Q: The target is an SRPBCC family protein from Bacteroidota: MKSVITTMTINAPSDKVWGVIAKANGLEKWFSAIEKCELDGPAGPGAKRVCTTFQGNVLEETILAVDNDAMVFQYSIDRQDMLPTKDVLGTIHVTRLSDSETNVTWLANYNLLDQSMEQVVSSALDQLYQGGIKGIEDLINN

The starting nanobody, numbered sequentially along its chain: QVQLQESGGGLVQAGGSLRLSCAASGNSFFLLGMGWYRQAPGKEREFVAAINWSDSTNYADSVKGRFTISRDNAKNTVYLQMNSLKPEDTAVYYCASRFGIYWGQGTQVTVSS

Predicted complex (target, then binder):
Amino acid sequence: MKSVITTMTINAPSDKVWGVIAKANGLEKWFSAIEKCELDGPAGPGAKRVCTTFQGNVLEETILAVDNDAMVFQYSIDRQDMLPTKDVLGTIHVTRLSDSETNVTWLANYNLLDQSMEQVVSSALDQLYQGGIKGIEDLINN
Amino acid sequence: QVQLQESGGGLVQAGGSLRLSCAASGNSFFLLGMGWYRQAPGKEREFVAAINWSDSTNYADSVKGRFTISRDNAKNTVYLQMNSLKPEDTAVYYCASRFGIYWGQGTQVTVSS
Repeated sequence: MKSVITTMTINAPSDKVWGVIAKANGLEKWFSAIEKCELDGPAGPGAKRVCTTFQGNVLEETILAVDNDAMVFQYSIDRQDMLPTKDVLGTIHVTRLSDSETNVTWLANYNLLDQSMEQVVSSALDQLYQGGIKGIEDLINN
Repeated sequence: QVQLQESGGGLVQAGGSLRLSCAASGNSFFLLGMGWYRQAPGKEREFVAAINWSDSTNYADSVKGRFTISRDNAKNTVYLQMNSLKPEDTAVYYCASRFGIYWGQGTQVTVSS
């Protein structure tokens, strides 16, 4: 089991940041790799999310937790062909730092299909998550 | 520090062929996969083709059957073989890494009628 943890502070109120994450859809508006994203039903445990990248990859996901009090969002990636990974669990935790600053932590847990790609996968995920968190900041402030 | 350099662009008559190359340097990020994109004047950049870490491929509908993406991992190079070229294929062609993190400077392809 491998992990990647990306943490960034962004200039946005935590309730707005959490609102973008907790609705579980709309990733195409802030996550630059995603062309289209569809959520089947209300955002909550058991909901299915299907996203398509600009390179034609399909990600099939299940929402596992949406905890508004803790501001914790958790999902699994059930099927994907973008990376040599399986058993992927994603967790996003939002923490208020001030009225105008928010800490966002994006954690991935996963197994590798190819152990020789460990470093490149961890680097790619960290860069992807940094871009995603920045994209949330840009969506809120622009 | 990944650097991507495209080559092989040029002027070609409709119906002709070109082979684009994109050499990657810096690290093994190339192994996750690469893609080709194009941008015609006044238009948004559009997806052309991608090759994944497992060498599976995806193509835009407008190029399926005419373009082939391939790579040589020993040379850190991705290729785009473009056959049966049409004037609407005229664009600057860019290679990019997985997720669009790294981009090349582009190579011009011009297809005359």

A: Every structure and every effect on binding described here is computed rather than measured.

Q: The first step is F99K, in the binder's CDR3. What happens?

A: Predicted binding is much weaker. F99 rests against the target's M82, L83 and L128, whereas the lysine variant cannot be placed reliably. A charged side chain is probably a poor substitute for an aromatic ring among these nonpolar residues. The starting design remains the baseline.

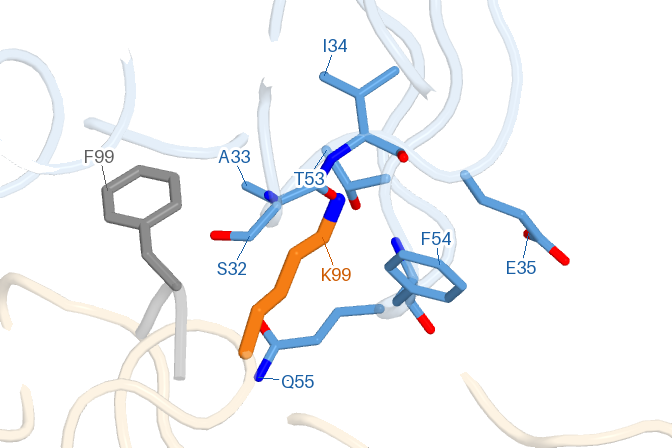
F99K laid onto the earlier design's pose near target residues I34, F54 and Q55, with the old side chain gray, the new one orange and the target blue. These views use one predicted model apiece and draw its polar contacts as dashes; the discussion ignores those that don't recur across predictions.

Q: What about L32M/N58Q, in CDR1 and CDR2?

A: The calculation strongly disfavors the pair, so it is dropped. In the baseline, L32 sits against the target's L83, P84, M117 and V120, and N58 hydrogen-bonds to the backbone of target Q55. The variant has no dependable placement, and either replacement could be responsible.

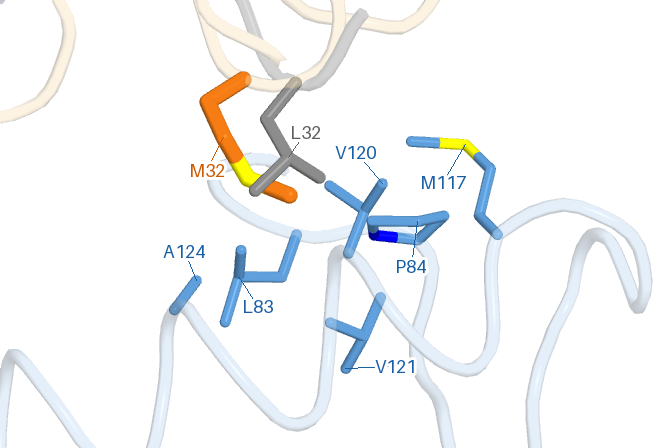
L32M with target residues L83, P84, M117 and V120.

Q: How does R98Q in CDR3 fare?

A: The modelled interaction gets stronger. Arginine hydrogen-bonds to the target's Q55 and N57, while glutamine bonds to the backbone of target M82 instead. The shorter, neutral side chain may fit better beside this loop of the target. R98Q enters the baseline.

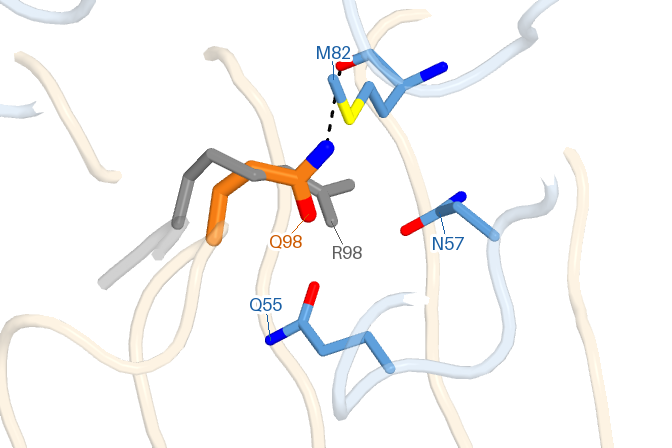
R98Q with target residues Q55, N57 and M82.

Q: And L32I?

A: Predicted binding is essentially unchanged. Leucine meets the target's L83, M117 and V120 here, and isoleucine keeps L83 and V120. The same size and nonpolar character seem to be enough, even without M117. The baseline keeps leucine.

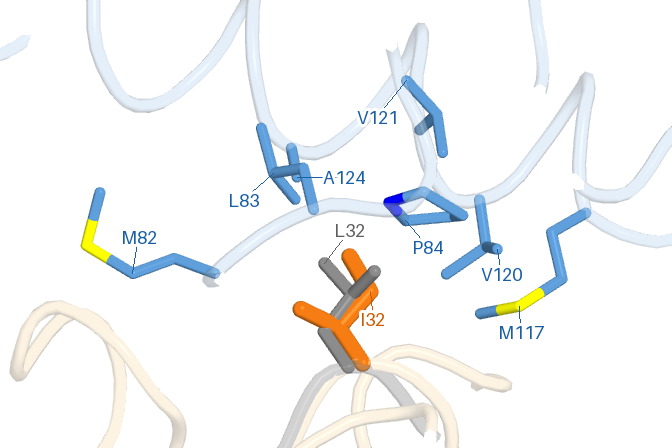
L32I with target residues L83, M117 and V120.

Q: Next is S28E/N52M, in CDR1 and CDR2.

A: This variant is expected to be a stronger binder, and it becomes the baseline. S28 lies against target V120, whereas the longer glutamate accepts hydrogen bonds from S123 and Q127 on the same helix. N52 bonds to the backbone of target D81, while methionine only grazes D81 and N57. The binder's Y102 also loses its bond to Q127. The glutamate's bonds may outweigh these losses, but neither replacement is tested alone.

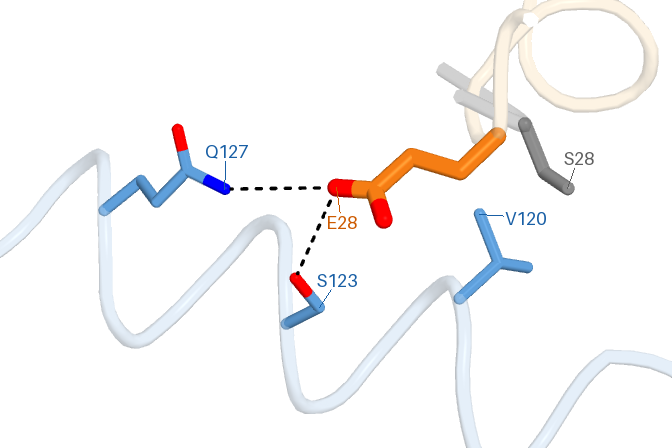
S28E with target residues V120, S123 and Q127.

Q: What does L31Q/L32M/N58E do?

A: The predicted effect is strongly negative. Binder position 31 only brushes target M117, before and after. M32 retains the target's L83 and V120 but loses P84. E58 gives up the asparagine's bond to the backbone of target Q55 and merely skims Q55 and G56. That could matter, since a carboxylate cannot donate a hydrogen bond as an amide can, but the causes are not separable. The baseline stands.

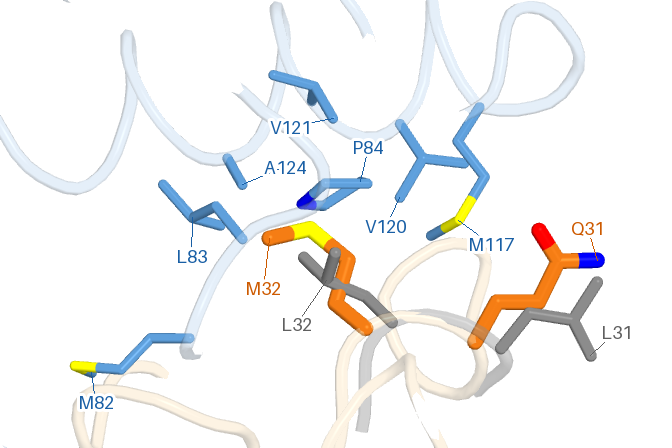
L31Q and L32M with target residues L83, P84, M117 and V120.

Q: What if the replacement is L32F?

A: A much weaker binder is expected, so leucine stays. It nestles against the target's L83, P84 and V120, while the phenylalanine variant yields no trustworthy arrangement. Since isoleucine is tolerated, the ring is probably too bulky or too rigid for this spot.

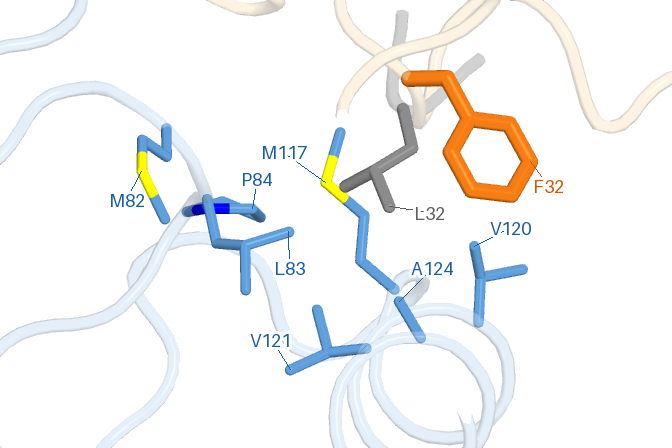
L32F with target residues L83, P84 and V120.

Q: How about W53L/I101S, in CDR2 and CDR3?

A: The modelled interaction gets far weaker, and the pair is set aside. W53 hydrogen-bonds to the backbone of the target's D81 and L83 and covers L83, P84, L113 and M117. Leucine touches L83 and V120 and makes a main-chain bond with M82. I101 leans on target Q127, while serine finds no lasting partner.

The binder also shifts. Its M52 settles against the target's Q55, N57 and M82, but its F29 leaves A124 and Q127, and its L32 leaves P84. Losing tryptophan's broad ring is a plausible cause, though I101S may contribute.

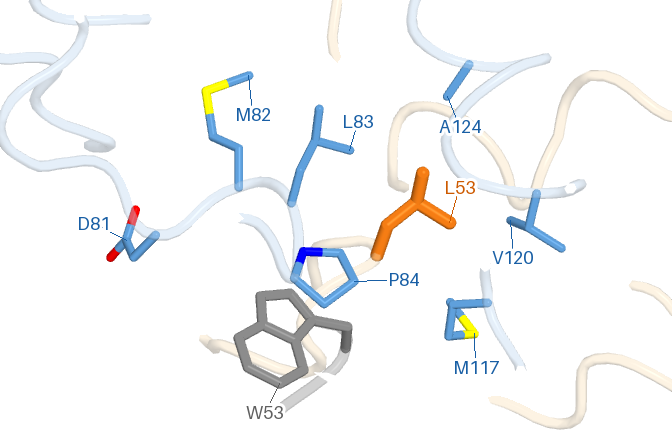
W53L with target residues D81, M82, L83, P84 and V120.

Q: What comes of F29Y/L31S/I101E?

A: The calculation favors it, and all three replacements join the baseline. In CDR1, Y29 keeps the phenylalanine's contacts with the target's V120, S123, A124 and Q127, and its hydroxyl allows a hydrogen bond to S123. S31 stays at the fringe, now near target V120 as well as M117. E101 loses the isoleucine's contact with Q127, so that contact appears dispensable. Tyrosine suits a helix face that mixes polar and nonpolar residues, although its share of the gain is unknown.

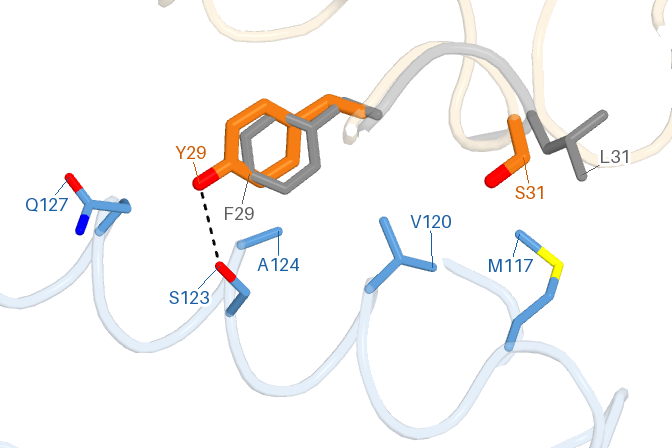
F29Y and L31S with target residues M117, V120, S123, A124 and Q127.

Q: And L32I/N58W/F99L?

A: Predicted binding is far weaker, leaving the baseline as it is. I32 keeps the target's L83 and V120 but loses P84 and M117. W58 trades hydrogen bonds to target N57 and the Q55 backbone for contact with G56. L99 holds on to target M82 but no longer reaches L83 or L128. The binder's S54 gains a bond to D81 and its Q98 gains contact with M82, evidently without compensating. Because L32I alone is neutral on an earlier baseline, suspicion falls mainly on the other two.

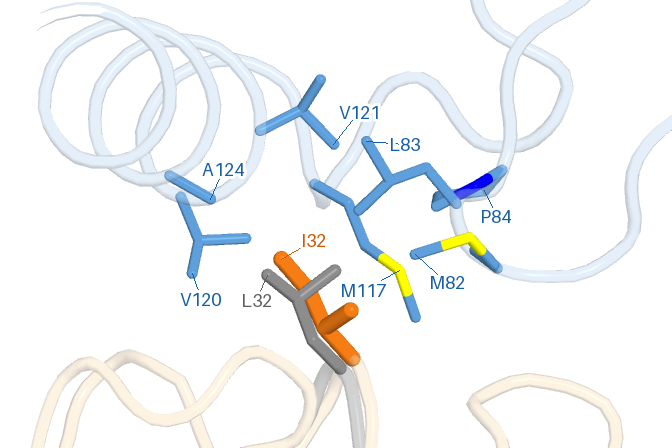
L32I with target residues L83, P84, M117 and V120.

Q: What does N58G do by itself?

A: Its predicted effect is negative, and large. Glycine removes the side chain that bonds to target N57 and the Q55 backbone, and the complex can no longer be modelled with confidence. This suggests that the asparagine helps hold CDR2 in place, which fits the results with glutamine, glutamate and tryptophan. N58 stays.

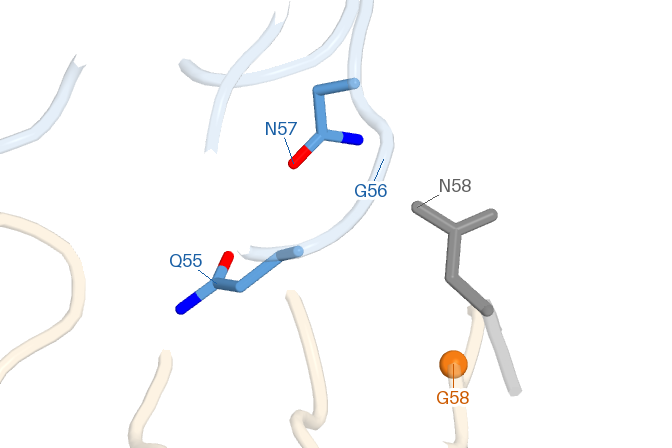
N58G with target residues Q55, G56 and N57.

Q: How does S31A/L32M compare?

A: It is disfavored by the calculation and not kept. A31, like serine, makes only glancing contact with target M117, and it no longer approaches V120. M32 keeps the target's L83, M117 and V120 but loses P84. Nearby, the binder's E28 gains V120 while its Y29 comes away from S123 and A124. Methionine may unsettle the seating of CDR1, but it is never tried alone.

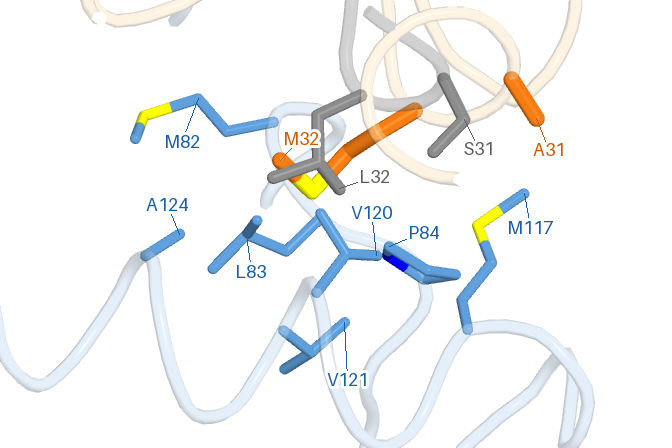
S31A and L32M with target residues L83, P84, M117 and V120.

Q: What about A50Q, in CDR2?

A: Predicted binding is stronger. Glutamine preserves the alanine's contact with target Q55 and reaches farther to hydrogen-bond with N57. The binder's M52 also closes on target D81, and its Q98 on M82. A longer amide seems well matched to the target's own amides here. A50Q is carried forward.

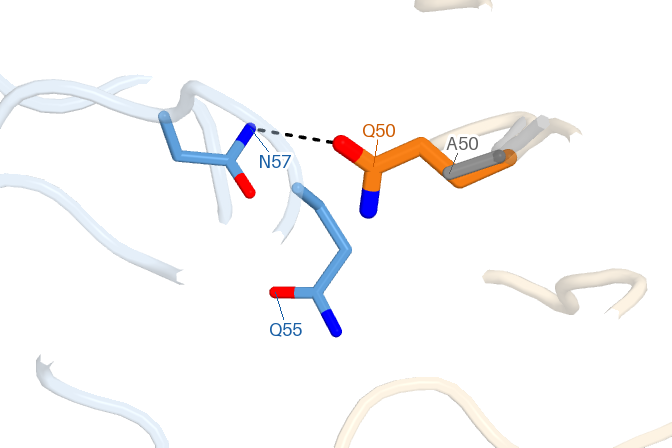
A50Q with target residues Q55 and N57.

Q: And S31P?

A: The calculation shows no clear difference. Serine only brushes the target's M117 and V120. Proline sits more firmly against M117, but the binder's L32 loses that residue, so the changes may cancel. The baseline retains serine.

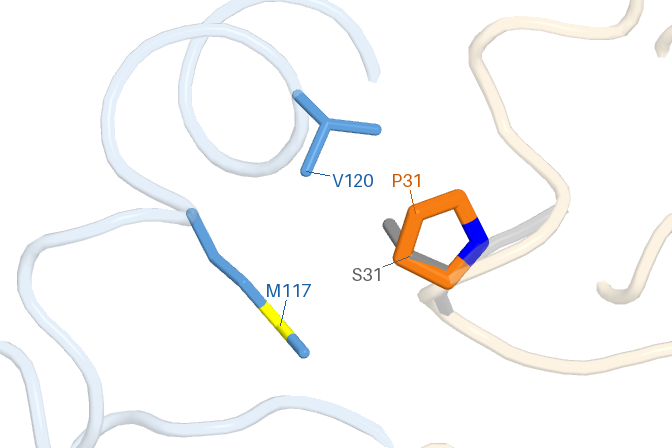
S31P with target residues M117 and V120.

Q: What is the effect of S31M/F99Y?

A: The modelled interaction gets weaker, and neither replacement is adopted. M31 makes fuller contact with target M117 than serine does. Y99 keeps the target's M82, L83 and L128 but loses A124, and the binder's Q98 loses its packing against M82. A hydroxyl may be unwelcome in this nonpolar patch, although M31 could share the responsibility.

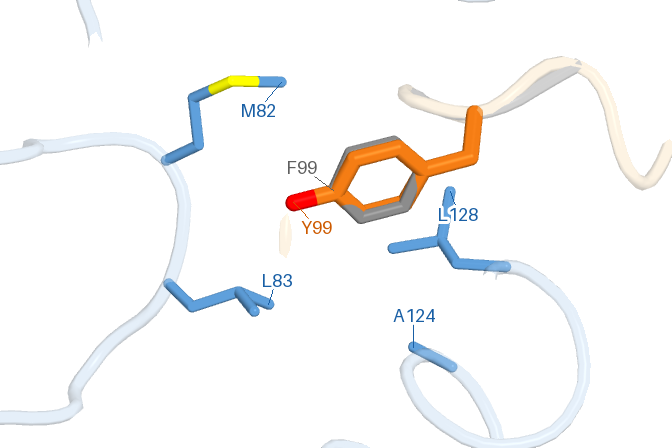
F99Y with target residues M82, L83, A124 and L128.

Q: Which design is best overall?

A: The baseline carrying S28E/F29Y/L31S/A50Q/N52M/R98Q/I101E is expected to be a much stronger binder than the start, and its interface is modelled with confidence.

Its sequence is: QVQLQESGGGLVQAGGSLRLSCAASGNEYFSLGMGWYRQAPGKEREFVAQIMWSDSTNYADSVKGRFTISRDNAKNTVYLQMNSLKPEDTAVYYCASQFGEYWGQGTQVTVSS

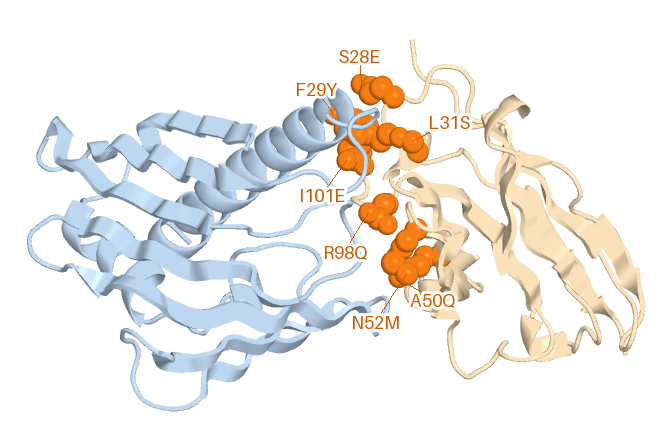
The whole final complex, with the target pale blue, the binder pale orange and the side chains that differ from the start as orange spheres.

Q: What does this target want from a binder?

A: The predictions favor a nonpolar center with well-placed hydrogen bonds around it. The binder's L32, W53 and F99 surround target L83 and extend to M82, P84, L113, M117, V120, A124 and L128. Position 32 suits leucine or isoleucine, while tryptophan at 53 and phenylalanine at 99 fare best among the residues tried.

Around the target's Q55 and N57, neutral amides are favored: glutamine at binder position 50 and asparagine at 58. The framework's Y37 and F47 also meet Q55, but are never varied. Glutamine is preferred to arginine at 98, where it bonds to the backbone of target M82.

Against the target helix, the binder's Y29 covers V120, S123 and A124, and in the final model it bonds to Q127. It arrives in a favored combination, as do E28, S31, M52 and E101, so their individual value is uncertain. Position 31 accepts serine or proline.

The predictions argue most directly against lysine at 99, phenylalanine at 32 and glycine at 58. Methionine at 32, leucine at 53, leucine or tyrosine at 99 and the other replacements at 58 also call for caution, since they appear only in disfavored combinations.